Refining a minibinder against a Salinimicrobium choice-of-anchor E protein

A tyrosine on a target helix, with leucine and isoleucine nearby, marked the binding site on this choice-of-anchor E domain-containing protein from Salinimicrobium. The site also took in strands bearing both hydrophobic and charged side chains. Nothing was measured: all structures and outcomes here were computed predictions.

Target sequence: MIKNITFSKIIGLTILCFSASFSALSQNTAVNFGELLNSPVTSSGQFSKNDVEELSGLIYDLNPTIFIGSSGYKILGEEAPVKAELSAGNFNRLSTANPGFNNVKLLKMKIESEADFNASFDLSRLQGFENLEYVFVECTFECSTTRIENMFSNIGNLKVLYIISTPE

Starting 77-residue binder: MSEYEKKMLEFAEEVAEIAPGKSLSEVIKRAEFLIEGMDPKDAVNDFVFWARYHLKDLDDEKRKILRRRRKEALAAI

In silico complex, binder last:
């Protein structure tokens, strides 16, 4: 689990003295967005009201979007995409840079079955996502939160959020 | 237009009737965006996801509408 590069530069020397000083950092736990929407988020430590409004707009508004499908990419909207959308089975397509990725702030990925969790979701393999801030996972079945929290590696500074939204 | 597309637009029309703060035009534009951008199964399920957010209170009647319309649109693919 992930911490910032700045922190790792300092830690290298102190581990010998007291591994207690920092972080067996598990750290970054994916945030349940459904719960975030329902909480009174006026001054919470992790997300401000403005952050939630920005996320809600990225997720639900009609934004310029690049859709990453099994047969290719499609860009809809009048401006450069700020959102990318794909099913989990297309994750490996994100390893080949595309000019449409450059302005994407939110990557929405759909998990549709337990088998989708068996793939490798290494975020260091993303190419061309120069402005990415959020990874948003939608499970369309009742998936385990533990599996969502453990599915990504090399998260870096990205914020991972999820919602469980069965179609029924 | 295909039967699938027809059913998606009918779905959008019914959602617009019950969604607070959304005009028919806004809901139709959303459905058209998804029809163009996604494979049909994904578009139907994503539209349900979007509609659940904008319907606010999902009472039993609203859930029944979404379930029925989803089934109709999927069957038309």
């Amino acid at each position: 689990m992930i911490k910032n590069i700045t922190f790792s530069k300092i830690i290298g020397l102190t581990i010998l003295c007291f591994s207690a000083s920092f972080s067996a950092l598990s750290q970054n736990t994916a945030v349940n967005f459904g719960e975030l929407l329902n909480s009174p988020v006026t001054s919470s430590g992790q997300f401000s009201k403005n952050d939630v409004e920005e996320l809600s707009g990225l997720i639900y508004d009609l934004n310029p979007t690049i859709f990453i499908g099994s047969s290719g990419y499609k860009i809809l909207g009048e401006e450069a995409p700020v959102k990318a959308e794909l099913s989990a089975g297309n994750f490996n397509r994100l390893s080949t840079a595309n000019p449409g990725f450059n302005n994407v702030k939110l990557l929405k990925m759909k998990i549709e079955s337990e088998a989708d969790f068996n793939a490798s979701f290494d975020l260091s393999r993303l190419q061309g996502f120069e402005n990415l801030e959020y990874v948003f996972v939608e499970c369309t079945f009742e998936c385990s939160t533990t599996r969502i929290e453990n599915m990504f590696s090399n998260i870096g500074n990205l914020k991972v959020l999820y919602i469980i939204s069965t179609p029924e | 237009m295909s039967e699938y597309e027809k059913k998606m637009l009918e779905f959008a029309e019914e959602v617009a009737e019950i969604a607070p703060g959304k005009s028919l035009s806004e809901v139709i534009k959303r459905a058209e965006f998804l029809i163009e951008g996604m494979d049909p199964k994904d578009a139907v399920n994503d539209f349900v996801f979007w509609a659940r957010y904008h319907l606010k209170d999902l009472d039993d009647e609203k859930r029944k509408i979404l379930r029925r319309r989803r089934k109709e649109a999927l069957a038309a693919i």

The binder's Phe49, Trp50 and Tyr53, on helix 3, gathered around that tyrosine, the target's Tyr60, while its Phe33, on helix 2, lay against a hydrophobic patch. Each round made replacements in the best binder so far, called the parent.

Round 1 tested R67K in helix 4, and the variant ranked higher than the parent for predicted binding. Arg67 had only grazed the target's Glu168, whereas lysine settled against it, as did the binder's Arg70. The smaller cationic group may have fitted this acidic chain end more easily. R67K was kept.

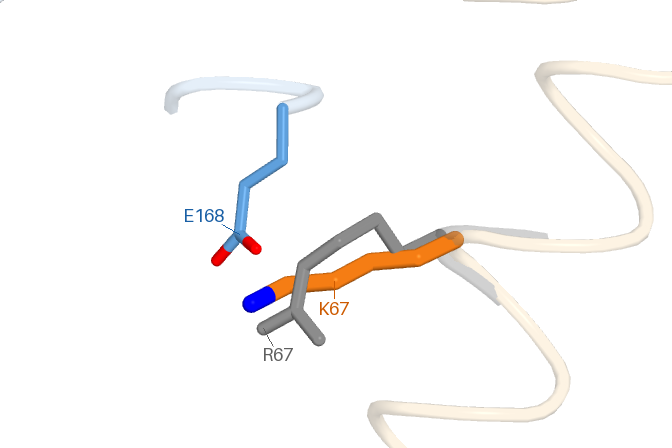
R67K beside the target's Glu168, with the old side chain gray, the new one orange and target residues blue. These views use one predicted model apiece and draw its polar contacts as dashes; only those that persist from model to model count as bonds in the text.

In round 2, the predicted outcome for Y53D in helix 3 was a large loss against the parent. Tyr53 had rested on the target's Leu37 and Tyr60. Aspartate still touched Tyr60 and hydrogen-bonded to it, but no longer reached Leu37. A small charged group probably could not replace the ring's nonpolar coverage.

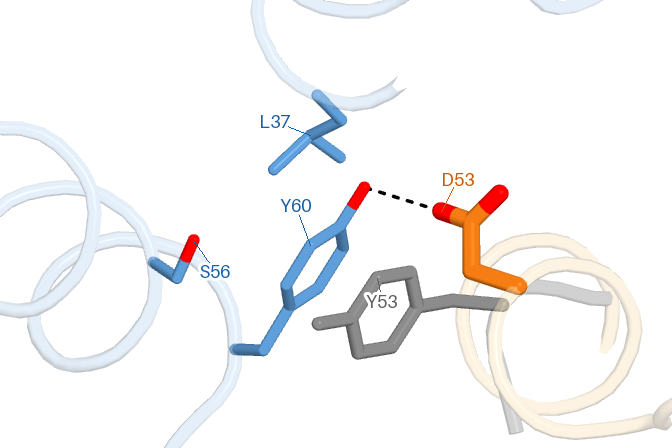
Y53D with the target's Leu37, Ser56 and Tyr60.

Round 3 placed F33R on the binder, and modelled binding fell sharply. Phe33 had covered the target's Leu62, Thr65, Phe67 and Leu76. Arginine held on to the leucines and hydrogen-bonded to the backbone of Asn63 and Leu76, but gave up Thr65 and Phe67. The new bonds apparently did not repay the lost packing.

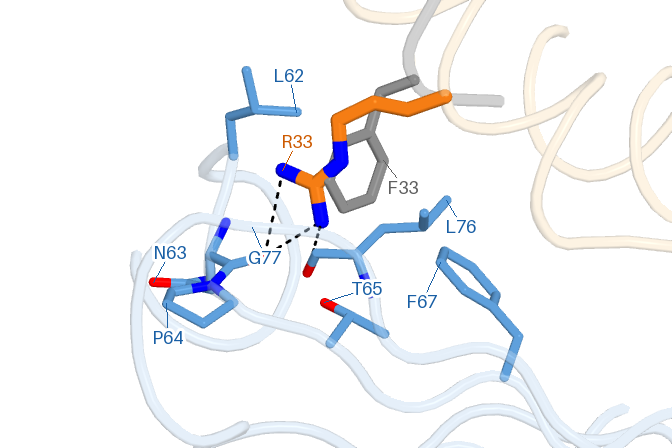
F33R among the target's Leu62, Asn63, Thr65, Phe67 and Leu76.

With R52M in helix 3, round 4 gave an interaction predicted to lose strength against the parent. Arg52 had formed a salt bridge with the target's Glu168. Neutral methionine merely brushed Ser165, Thr166 and Pro167, so the missing charge was a plausible cause.

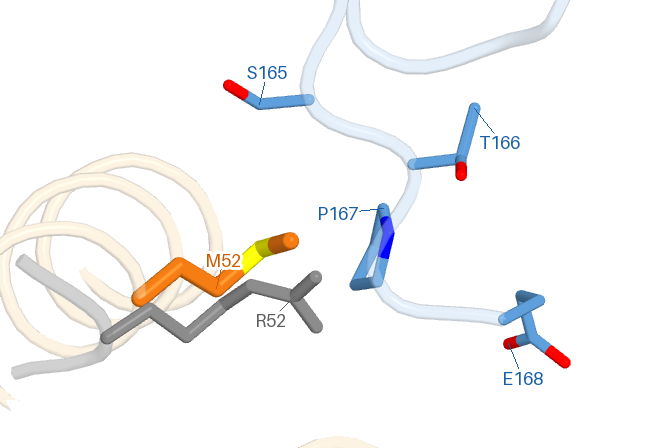
R52M near the target's Ser165, Thr166, Pro167 and Glu168.

In round 5, R70Y in helix 4 was a strongly affinity-reducing replacement in the model. Arg70 had lain along the target's Pro167 and Glu168, hydrogen-bonding to the latter's backbone. Tyrosine found no lasting contact, suggesting that this chain end suited a long, flexible, positive side chain.

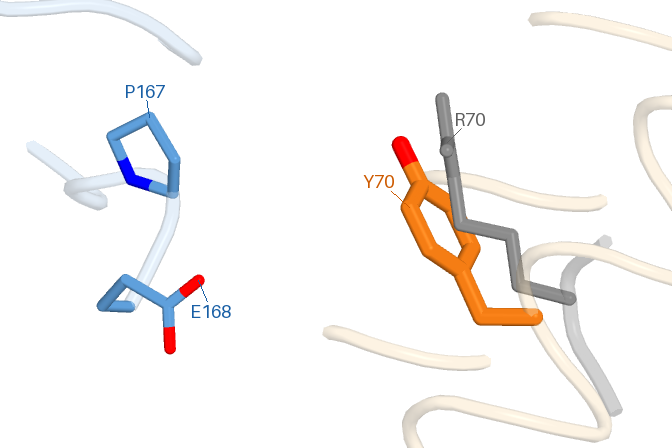
R70Y with the target's Pro167 and Glu168.

Round 6 tried R30M in helix 2, which ranked far above the parent for predicted binding. Arg30 had hydrogen-bonded to the backbone of the target's Tyr60 and Asp61 and touched Leu62, but sat close to the positive Lys83. Methionine kept only the Leu62 contact, and the binder's Asp46 gained a salt bridge to the target's Lys110. Relief from repulsion, and from shielding a charge from water, may have outweighed the lost hydrogen bonds. R30M was carried forward.

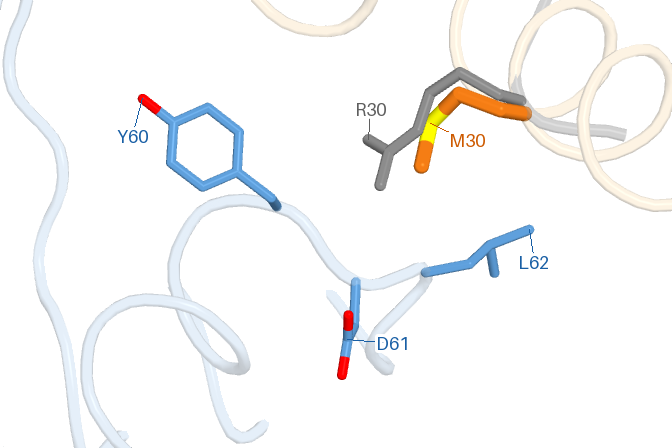
R30M beside the target's Tyr60, Asp61 and Leu62.

Round 7 combined M38E, R52Y and R70L, and the computed outcome was a large loss. In the loop before helix 3, Glu38 still touched the target's Phe67 as methionine had, and bridged to Lys110, but approached the negative Glu85. Tyr52 only skimmed the target, Leu70 lost Pro167, and the binder's Phe49 slipped off Ile59, Tyr60 and Phe136. No single replacement could be blamed.

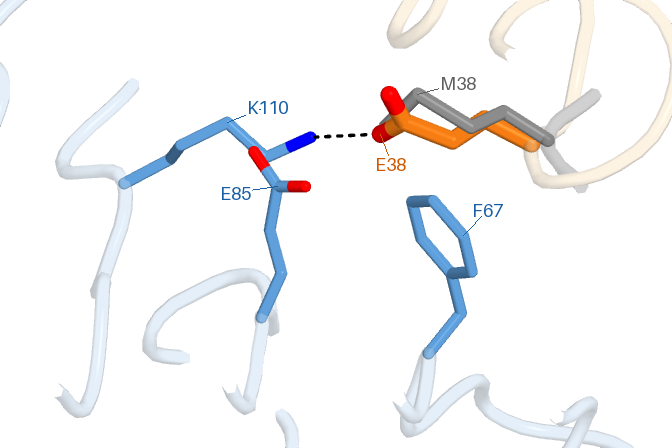
M38E with the target's Phe67, Glu85 and Lys110.

Round 8 put F33Y on the binder, and predicted binding went down. Tyrosine hydrogen-bonded to the backbone of the target's Gly77 and retained Leu62 and Leu76, but, like arginine, abandoned Thr65 and Phe67. The binder's Phe49 also shifted away from Ile59, Tyr60 and Phe136. Even an added hydroxyl seemed enough to disturb the fit.

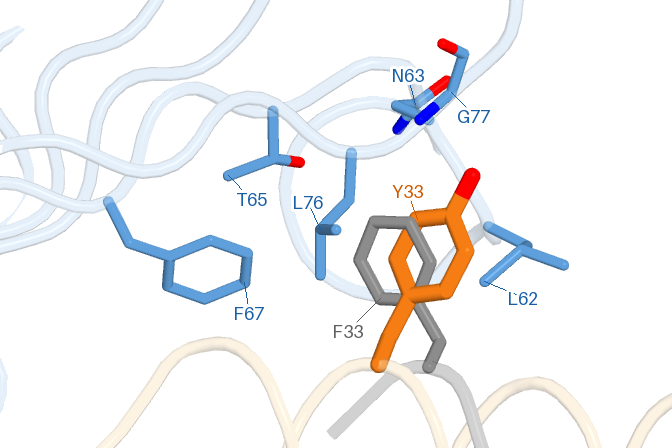
F33Y among the target's Leu62, Thr65, Phe67, Leu76 and Gly77.

In round 9, the R52N variant was expected to bind much more weakly than the parent. Here Arg52 had only grazed the target's Ser165 and Thr166, and asparagine made no persistent contact. So small a difference did not explain the drop, although, as with methionine, a positive charge near Glu168 was gone.

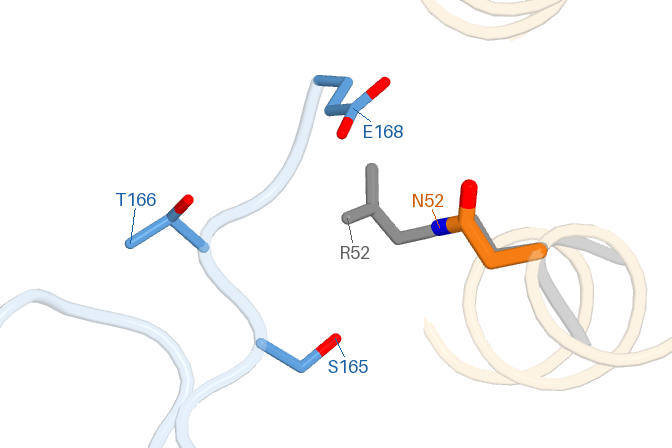
R52N near the target's Ser165, Thr166 and Glu168.

Round 10 brought together R52Y, Y53R and R70G, a set predicted to reduce affinity greatly. The model could not place this variant reliably, so its contacts were unknown. It had given up the ring against the target's Leu37 and Tyr60 and the arginines facing the target's chain end, but their shares could not be separated.

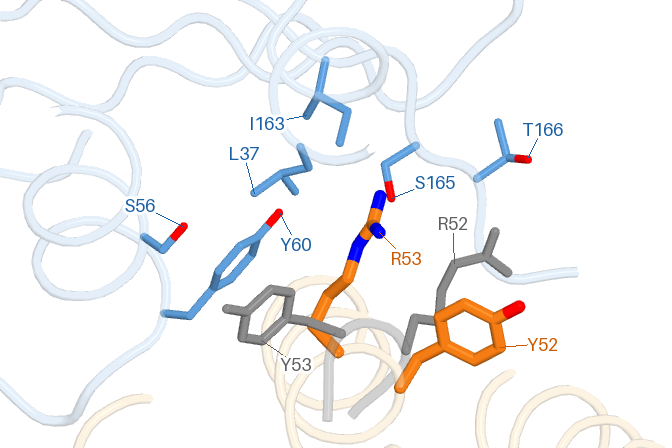
Y53R and R52Y with the target's Leu37, Tyr60, Ser165 and Thr166.

Round 11 introduced E13K, M38L and W50Y, which together ranked above the parent for predicted binding. Position 13, in helix 1, had no regular target contact before or after, and Leu38 took over methionine's place on the target's Phe67. Trp50 had lain on Tyr60 and hydrogen-bonded to its backbone, whereas Tyr50 hardly reached it. Meanwhile, the binder's Lys22 formed a salt bridge with the target's Asp61, which Met30 now also touched. Those contacts may have helped, but no replacement could be credited alone. All three were kept.

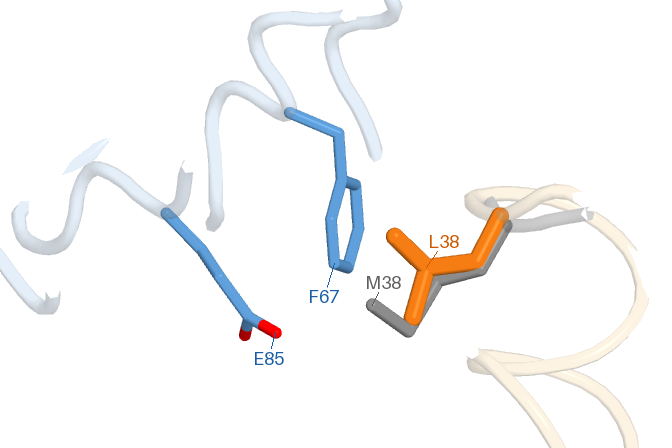
M38L with the target's Phe67 and Glu85.

For M30R, N45D and Y53H in round 12, the predicted result was a heavy loss. Arg30 recovered its backbone hydrogen bonds, and His53 stayed on the target's Tyr60. In helix 3, Asp45 traded asparagine's contact with Pro167 for a salt bridge to Lys110, close to the negative Glu112. The bridges from the binder's Lys22 to Asp61 and Asp46 to Lys110 disappeared. This agreed with round 6, without isolating position 30.

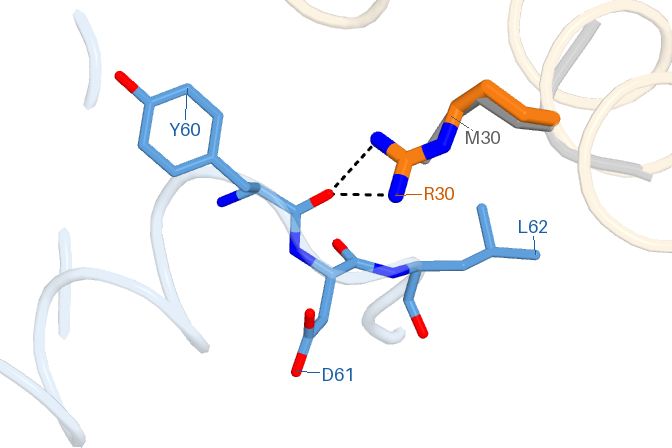
M30R beside the target's Tyr60, Asp61 and Leu62.

Round 13 made K13E, L38Q and N45D, and computed binding declined. Position 13 still made no lasting contact, Gln38 remained on the target's Phe67, and Asp45 loosened the contact with Pro167. Greater polarity against these nonpolar rings, or extra negative charge near an acidic surface, could have contributed.

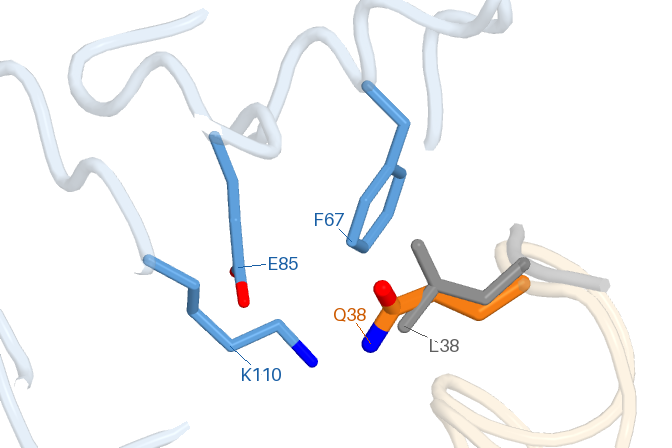
L38Q with the target's Phe67, Glu85 and Lys110.

With D46A in helix 3, round 14 produced an interaction predicted to be far weaker than the parent's. Asp46 had bridged to the target's Lys108 and Lys110, despite the nearby Glu85 and Glu138. The alanine variant had no dependable modelled position on the target, suggesting that those salt bridges helped anchor the binder.

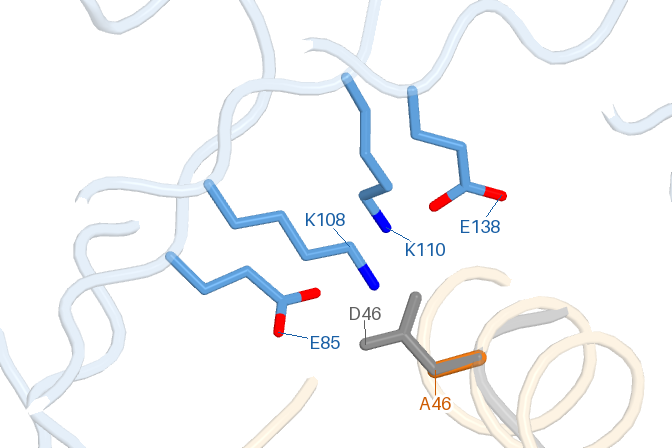
D46A, laid onto the parent's pose, with the target's Glu85, Lys108, Lys110 and Glu138.

In round 15, F49L was modelled as an affinity-reducing replacement. Phe49 had nestled among the target's Ile59, Tyr60, Phe136, Glu138, Ile163 and Ser165. Leucine touched only Ser165 and Pro167, and was probably too small to fill this largely hydrophobic pocket.

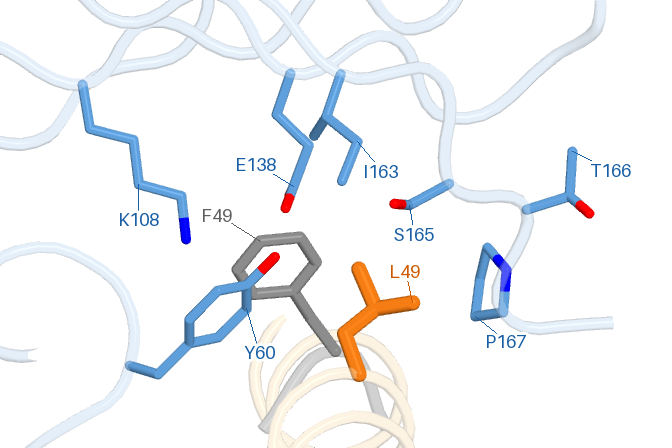
F49L among the target's Tyr60, Glu138, Ile163, Ser165 and Pro167.

The best design was therefore that of round 11, carrying E13K, R30M, M38L, W50Y and R67K. It ranked far above the start for predicted binding, with a confidently modelled interface.

Final binder: MSEYEKKMLEFAKEVAEIAPGKSLSEVIKMAEFLIEGLDPKDAVNDFVFYARYHLKDLDDEKRKILKRRRKEALAAI

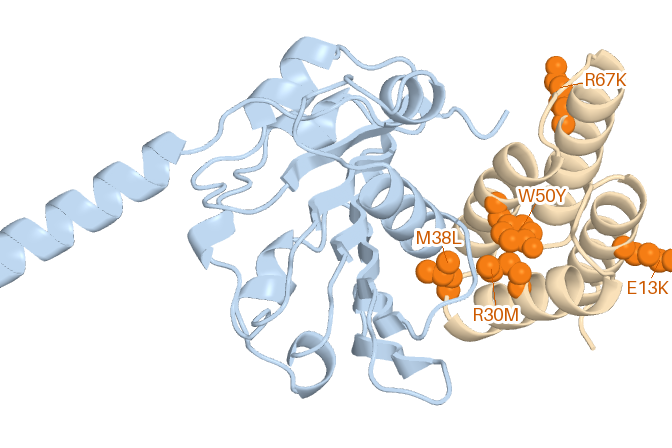
The final complex, with the target pale blue, the binder pale orange and the side chains that differ from the start as orange spheres.

Overall, the predictions favored aromatic side chains on the target's hydrophobic surfaces: the binder's Phe33 on Leu62, Thr65, Phe67 and Leu76, its Phe49 in the pocket lined by Ile59, Phe136 and Ile163, and its Tyr53 against Tyr60. They preferred methionine to arginine at binder position 30, beside the target's Leu62. Leu38 and Tyr50 were accommodated, though never tested alone.

Charge was favored where the target complemented it, with the binder's Asp46 facing Lys108 and Lys110, and its Arg52, Lys67 and Arg70 toward the end of the target chain around Pro167 and Glu168. The predictions argued against removing those charges, shrinking Phe49, placing a positive group near the target's Lys83, or trading the packing of Phe33 and Tyr53 for new hydrogen bonds.